Design of an antibody Fv against a Bacillus helix-turn-helix transcriptional regulator

The target was a helix-turn-helix transcriptional regulator from Bacillus, with this sequence: MLNIEDRYLLHMQLTKQRKMKIKEIAESVYRTPSLISRYFNGKCNVSAEVENALVNLNKDTPGI

The starting Fv, with its heavy chain (HC) and light chain (LC) each numbered sequentially, was: VH: QVQLLESGGGLVQPGGSLRLSCAASGFTFSFYYISWVRQAPGKGLEWVSGIQSKPPSTYYADSVKGRFTISRDNSKNTLYLQMNSLRAEDTAVYYCARLGYGLDDYILLDYWGQGTLVTVSS VL: QSVLTQPPSASGTPGQRVTISCSGSSSNIGSNDVSWYQQLPGTAPKLLIYKNNNRPSGVPDRFSGSKSGTSASLAISGLQSEDEADYYCSADGSGPYSDVFGGGTKLTVL

The predicted pose of the binder on its target:
Amino acid sequence: MLNIEDRYLLHMQLTKQRKMKIKEIAESVYRTPSLISRYFNGKCNVSAEVENALVNLNKDTPGI
Amino acid sequence: QVQLLESGGGLVQPGGSLRLSCAASGFTFSFYYISWVRQAPGKGLEWVSGIQSKPPSTYYADSVKGRFTISRDNSKNTLYLQMNSLRAEDTAVYYCARLGYGLDDYILLDYWGQGTLVTVSS
Amino acid sequence: QSVLTQPPSASGTPGQRVTISCSGSSSNIGSNDVSWYQQLPGTAPKLLIYKNNNRPSGVPDRFSGSKSGTSASLAISGLQSEDEADYYCSADGSGPYSDVFGGGTKLTVL
């Protein structure tokens, strides 16, 4: 499980750098927006599979 | 308890330089992305610059690129804005603001300082 | 010019409902959530509305927001004299970490 700082950074990078909405992030990993927001804020955990999928969203270089 | 306090504003001539500071307390400063946002007298807000802690990355509005440099010193809980080649249109109150979680875990500028006035005038 | 367009002023009398519009484009409001800030005279901006219609703790429920297409609206029902302030809309800009703001609306309570 990523620590709280790394969750914050991942959340920032997906939403502010890659311009993904929380809804789009959640749909990409087949989860609700509420669960994903709570995960990022450290209020719950997700499976290792879901966390790896979230990390992988940040590895692609988005087009303009 | 979260506090941001800007300082270093003043009167400066066009082409001059000024360094702004933002002292942070009540939170783990090194965690957060912090922005500078400015407000010209009688005008709206304009995002100026921001800095991420990890990886260390800096971001600038086109209007200030090449003239302003954002930096941070995490050991002093302090954010800086070095402003060079100042112009009359840079006259504004400069705020620092934290990008954090609001209610419902949404990322937004959740805490703002009180601002410091920069006046660029001959 | 501000990136988001707001009327420069609005007014109402106590008890009335007023709305403040915010117009943008597909690259900001059309793609992103809208926030609203209240700036009382001589003070820093304070978050009033986020995620289009959510209120932080301490903001009365007479403040509400909405978003449709590339436009957003702030509504204030039951207008009170302490609501006299400047109001700014905001959304994510197209660049990384960039934010865009409206030019502000000065609300006068008559």

All structures and binding changes described here were computed, and none was checked by measurement.

In the first trial, HC Pro56Asp/Tyr101Pro left predicted binding level with the starting Fv, which remained the working design. HC position 56 made no lasting contact in either form. In CDR-H3, Tyr101 had rested against target Tyr8 and Asn41 and hydrogen-bonded to the target backbone at Phe40, whereas proline kept only Tyr8. New contacts from HC Lys54 to target Gln13 and from HC Ile107 to target Lys16 may have offset the loss.

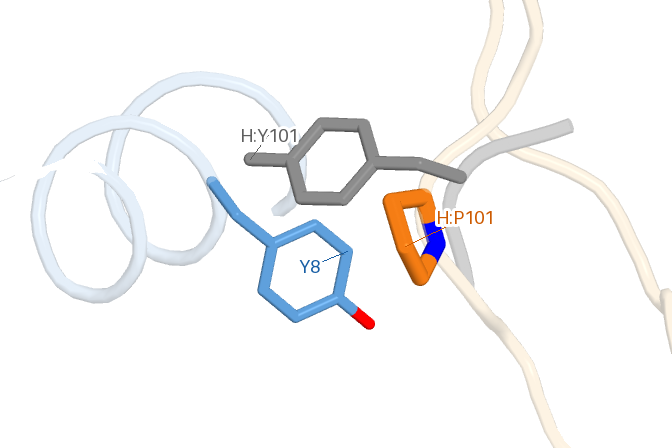
HC Tyr101Pro beside target Tyr8, with the old binder laid onto the new pose, the old side chain gray, the new one orange and target residues blue. Throughout, dashed lines are the polar contacts of just the one model drawn; the discussion ignores those that don't recur across predictions.

For HC Ser53Arg/Tyr101Asp with LC Ser98Asp, the binding outlook was likely neutral, and the mutations were not kept. HC Arg53 formed a salt bridge with target Glu5, which serine had only grazed. HC Asp101 retained just the Tyr8 contact, and LC Asp98 found no steady partner. Salt bridges also appeared at target Lys21 and Lys43, but LC Tyr97 lost its backbone hydrogen bond to target Lys16, so gains and losses plausibly cancelled.

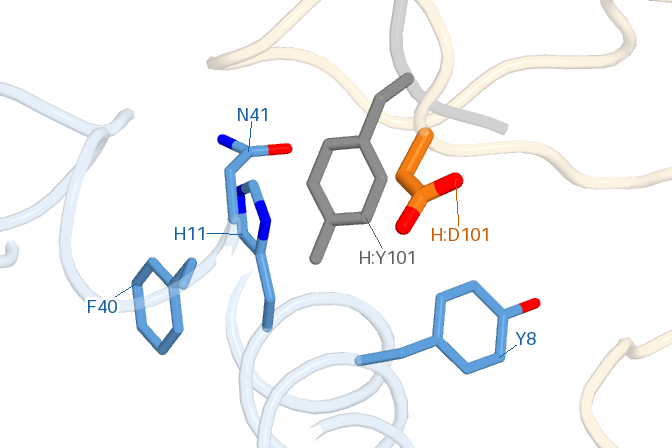
HC Tyr101Asp with target Tyr8, His11, Phe40 and Asn41.

Predicted binding deteriorated after HC Tyr101Glu/Asp105Ser with LC Ser31Thr. HC Asp105 had lain against target Ser37 and Asn41, hydrogen-bonding to the latter and pairing with Lys43, while the LC Ser31 backbone had bonded to target Lys21. The variant could not be placed reliably, leaving its contacts unknown. Since HC position 101 had already tolerated proline and aspartate, loss of the aromatic ring alone was an unlikely explanation.

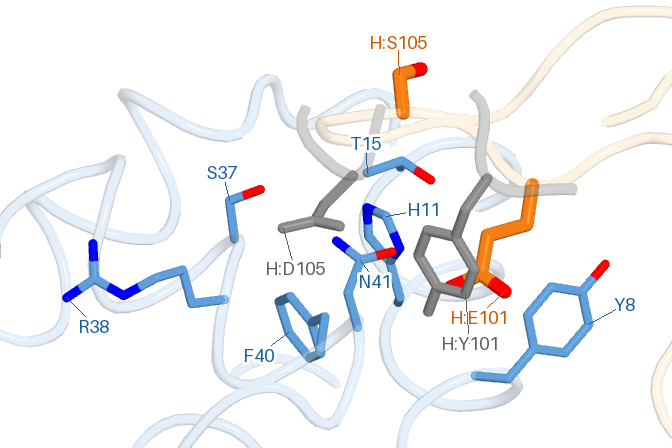
HC Tyr101Glu/Asp105Ser near target Tyr8, His11, Ser37, Phe40 and Asn41.

HC Tyr59Met with LC Asp92Phe/Tyr97Val was a probable impairment, and no dependable pose emerged. HC Tyr59 had only brushed target Gln17, but both CDR-L3 residues had held target Lys16: Asp92 through a salt bridge, and Tyr97 through packing and a backbone hydrogen bond. Tyr97 had also covered target Met12. Removing the countercharge and shrinking the aromatic side chain could each have loosened this grip.

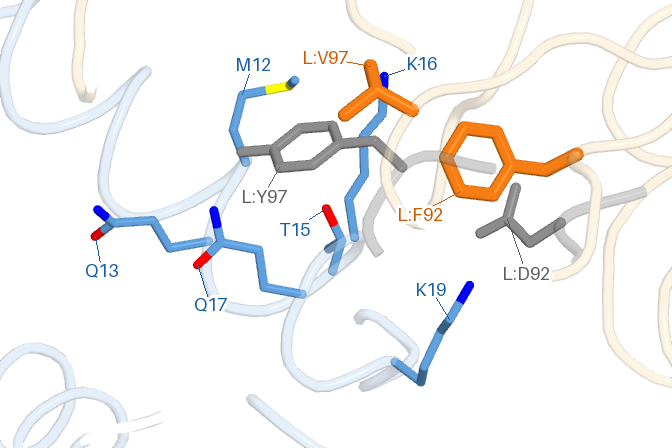
LC Asp92Phe/Tyr97Val near target Met12, Lys16, Gln17 and Lys19.

HC Tyr33Arg seemed to diminish predicted affinity on its own. This CDR-H1 residue had hydrogen-bonded to target Tyr8 through its backbone, which arginine could in principle also do. With no trustworthy pose for the variant, the contacts did not explain the result. A flexible cation may have been a poor replacement for a ring near target Leu9, Met12 and the positively charged Lys16.

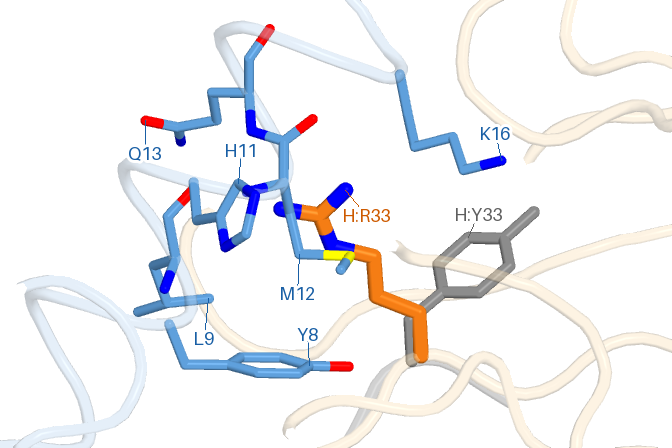
HC Tyr33Arg, laid onto the earlier design's pose, near target Tyr8, Leu9, Met12 and Lys16.

Under HC Asp104Tyr, the interface was expected to become neither stronger nor weaker, and the mutation was set aside. The aspartate had skimmed target Ser37, and the tyrosine came only lightly against target Asn41. Indifference to so large a change in size and charge suggested that this CDR-H3 position lay at the fringe of the interface.

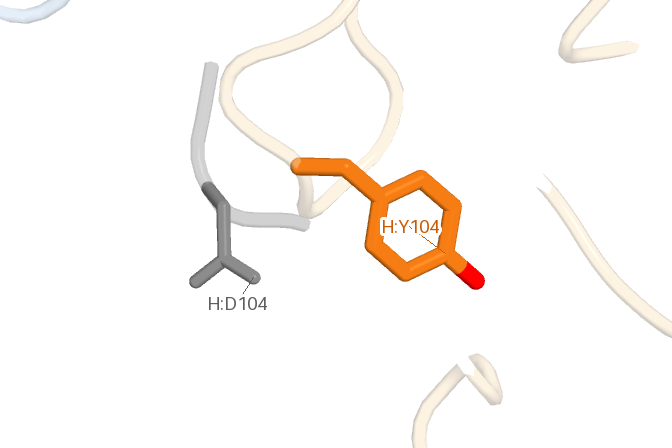
HC Asp104Tyr, with no target residue close enough to be drawn.

HC Tyr32His with LC Gly93Asn brought predicted binding down relative to the working design and left the pose uncertain. HC Tyr32 had leaned on target Tyr8, and histidine offered a smaller, more polar ring. LC Gly93 had made a backbone hydrogen bond to target Lys19, possibly from a loop conformation that suited glycine best. Either mutation could have been responsible.

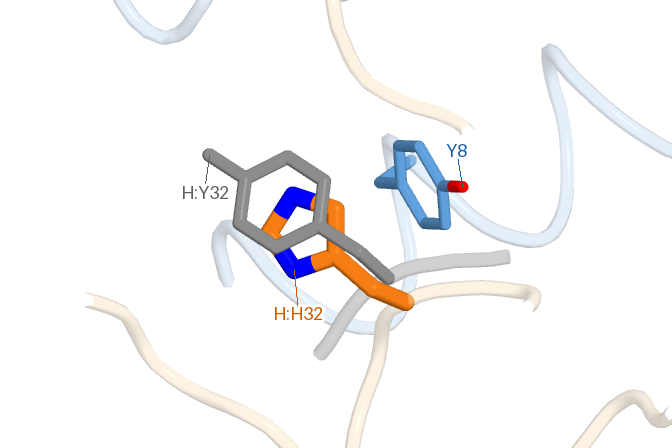
HC Tyr32His beside target Tyr8.

The binding outlook for HC Tyr101Trp/Ile107Leu with LC Tyr97Lys was likely negative, again without a reliable pose. HC Ile107 had fitted against target Tyr8, His11 and Met12 on one helical face, and the two HC mutations changed the bulk and branching presented there. LC Lys97 replaced a ring that had contacted target Lys16 with a like charge, a plausible but unisolated source of the loss.

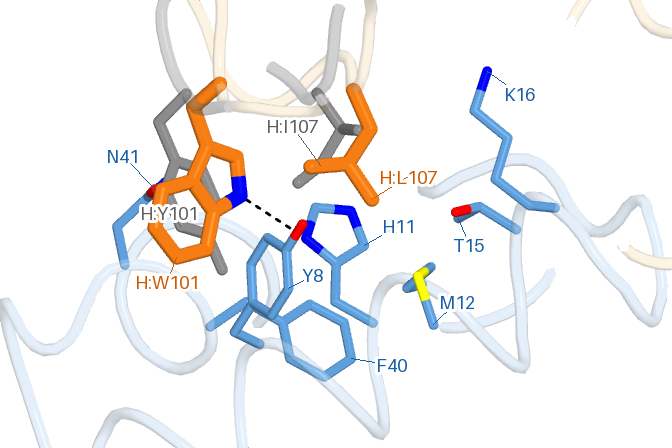
HC Tyr101Trp/Ile107Leu near target Tyr8, His11, Met12 and Asn41.

Modelled binding worsened after HC Tyr33Phe/Leu99Ala with LC Pro96Ile, and the new contacts could not be established. HC Leu99 had bonded to target Tyr8 through its backbone while its side chain lay against target Met12 and Lys16, a span alanine would struggle to fill. HC Phe33 kept its ring but lacked the hydroxyl, and LC Ile96 removed a rigid proline that had met target Gln17.

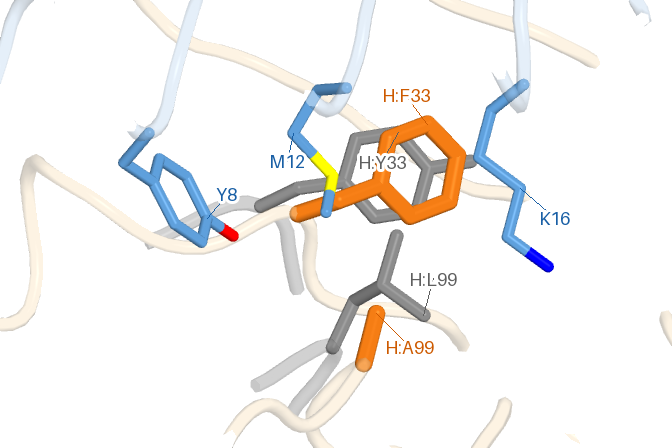
HC Tyr33Phe/Leu99Ala, laid onto the earlier design's pose, with target Tyr8, Met12 and Lys16.

HC Ser57Asp with LC Asn32Asp was a probable wash and was not carried forward. HC position 57 stayed out of steady contact. In CDR-L1, Asp32 turned a glancing contact with target Lys21 into a salt bridge. An ion pair with a loop lysine may have earned little because both charges could be solvated by water instead.

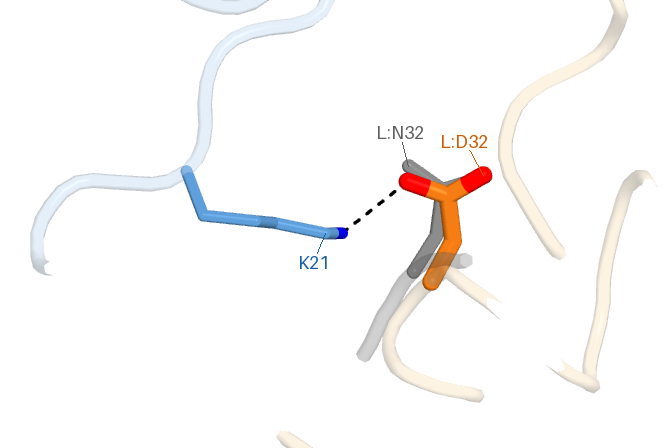
LC Asn32Asp beside target Lys21.

HC Asp105Ala with LC Asp92Gln appeared to reduce affinity in the prediction, which yielded no settled pose. Alanine could not reproduce the side-chain bonds from HC Asp105 to target Asn41 and Lys43. Glutamine remained polar but lacked the charge with which LC Asp92 had paired with target Lys16. The trial could not separate these two losses.

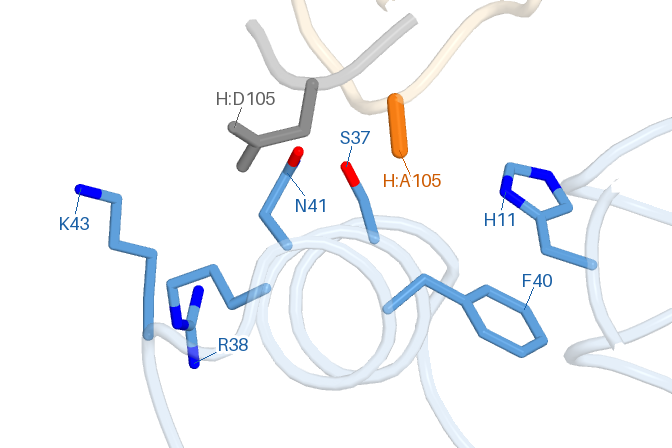
HC Asp105Ala near target Ser37, Asn41 and Lys43.

Under HC Leu99His with LC Gly93Gln, the interface was expected to weaken, and the complex was not modelled with confidence. Histidine put a polar ring where leucine had met target Met12 and Lys16, while glutamine added a side chain at the glycine bonded to target Lys19. Both positions had figured in earlier losses, though always alongside other mutations.

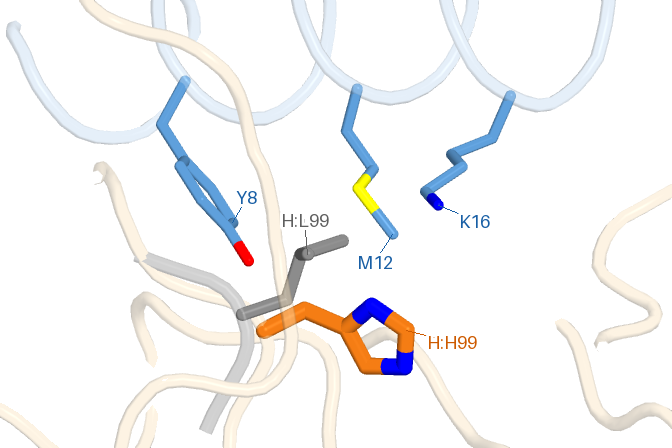
HC Leu99His with target Tyr8, Met12 and Lys16.

HC Ser30Glu/Gln52Glu/Asp105Thr raised predicted binding, and this variant became the working design. Glu30 lost the faint contact serine had made with target Glu5, and Glu52 remained marginal, near target Gln13 and Gln17. Thr105 gave up the salt bridge to target Lys43 but hydrogen-bonded to target Ser37 and stayed against Asn41. Elsewhere, HC Ile107 reached target Lys16 and LC Asn32 bonded to target Lys21. No single mutation could be credited, but the Lys43 salt bridge was evidently dispensable here.

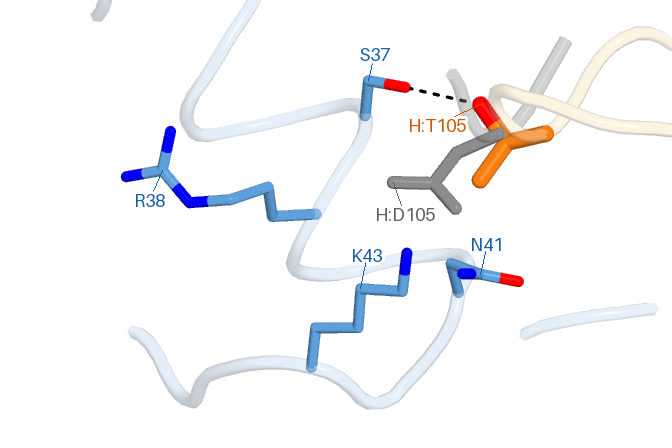
HC Asp105Thr with target Ser37, Arg38, Asn41 and Lys43.

For HC Ile107Pro, the binding outlook was likely positive, and the mutation joined the working design. Proline lay against target His11, Met12 and Lys16, just as isoleucine had in the preceding design, while HC Phe31 lost contact with target Ile4 and Tyr8. The contacts therefore did not account for the gain. Proline may have stiffened CDR-H3 in its bound shape while preserving a nonpolar surface.

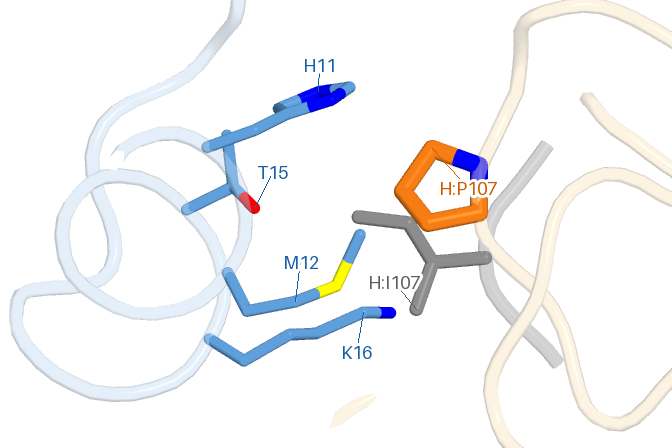
HC Ile107Pro against target His11, Met12, Thr15 and Lys16.

Predicted binding fell sharply after HC Tyr59Arg with LC Gly93Ala, and no credible pose was found. In the working design, HC Tyr59 had come to hydrogen-bond with target Gln17, and arginine changed both the shape and the charge at that site. Alanine added only a methyl group at LC position 93, but even that might have disturbed the backbone bond to target Lys19. The blame could not be divided.

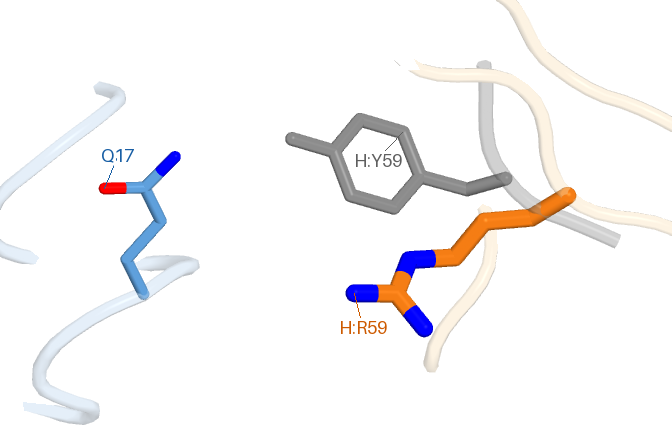
HC Tyr59Arg beside target Gln17.

HC Tyr101Thr/Thr105Ser was a probable improvement, and both mutations entered the working design. Tyr101 had by then spread across target Tyr8, His11, Met12 and Asn41, with a hydrogen bond to His11. The smaller Thr101 kept Tyr8 and hydrogen-bonded to Asn41. Thr105 had been bonding to target Asn41 through its backbone, whereas Ser105 bonded to both Asn41 and the backbone of target Ser37. LC Asp99 also gained a salt bridge to target Lys16. Short hydroxyl side chains seemed to suit this polar patch, and serine's earlier appearance in a losing variant may have reflected the accompanying mutations or the different background.

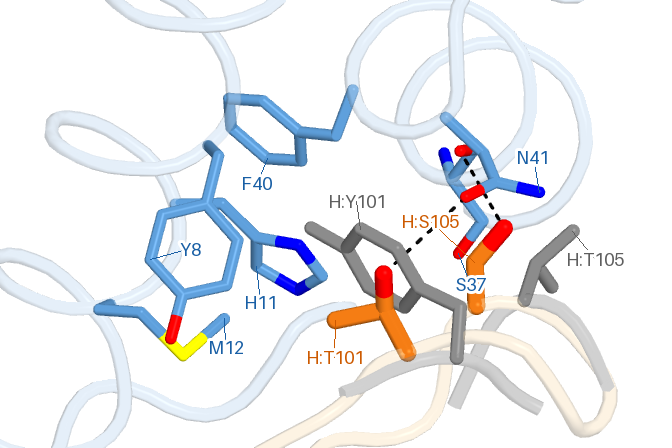
HC Tyr101Thr/Thr105Ser with target Tyr8, His11, Ser37 and Asn41.

LC Asp99Asn seemed to lower predicted affinity and was not kept. The aspartate had formed a salt bridge with target Lys16, whereas asparagine held no stable contact. Because the two side chains are almost the same size and nothing else was mutated, the result pointed to the negative charge as the useful feature.

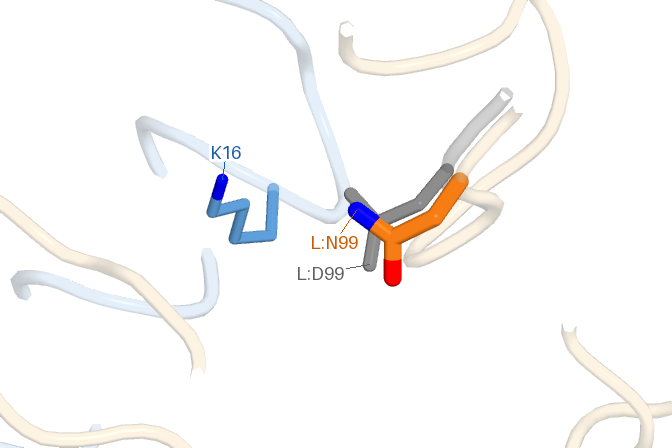
LC Asp99Asn beside target Lys16.

The best design overall carried HC Ser30Glu/Gln52Glu/Tyr101Thr/Asp105Ser/Ile107Pro and an unchanged LC. It was predicted to bind far better than the starting Fv, with moderate confidence in the modelled interface. Its sequence was: VH: QVQLLESGGGLVQPGGSLRLSCAASGFTFEFYYISWVRQAPGKGLEWVSGIESKPPSTYYADSVKGRFTISRDNSKNTLYLQMNSLRAEDTAVYYCARLGTGLDSYPLLDYWGQGTLVTVSS VL: QSVLTQPPSASGTPGQRVTISCSGSSSNIGSNDVSWYQQLPGTAPKLLIYKNNNRPSGVPDRFSGSKSGTSASLAISGLQSEDEADYYCSADGSGPYSDVFGGGTKLTVL

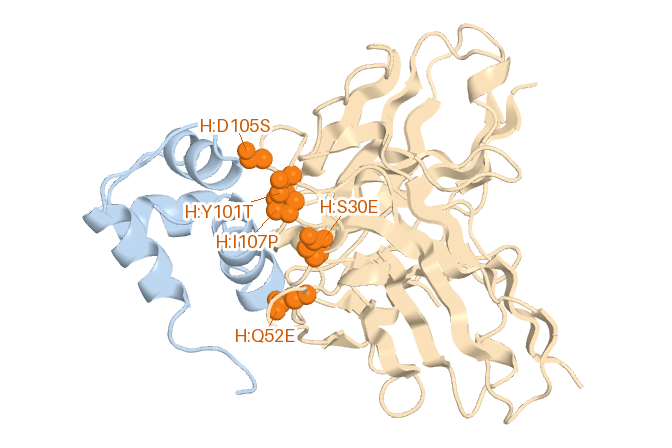
The whole final complex, with the target pale blue, the binder pale orange and side chains that differ from the start as orange spheres.

Taken together, the predictions favored a binder that covered the target's helical face at Tyr8, His11, Met12 and Lys16 with aromatic and nonpolar residues. HC Tyr32, Tyr33, Leu99 and Pro107 and LC Tyr97 did this, with HC Phe31 and Lys54 meeting the start of the helix. Proline at HC 107 was the only gain isolated by a single mutation. At target Ser37 and Asn41, the preferred combination was small and hydroxyl-bearing, with threonine at HC 101 and serine at HC 105.

The models also favored acidic side chains around target Lys16, supplied by LC Asp92 and Asp99, and an intact CDR-L3 backbone along target Lys19. HC Tyr59 and LC Pro96 met target Gln17. The clearest things to avoid were arginine at HC 33 and loss of the charge at LC 99. Every variant that replaced HC Tyr59 or Leu99, or LC Asp92, Gly93 or Tyr97, also fared worse, although always with other mutations present. Variants that added salt bridges at target Glu5 or Lys21, or bulk at HC 104, brought no predicted benefit.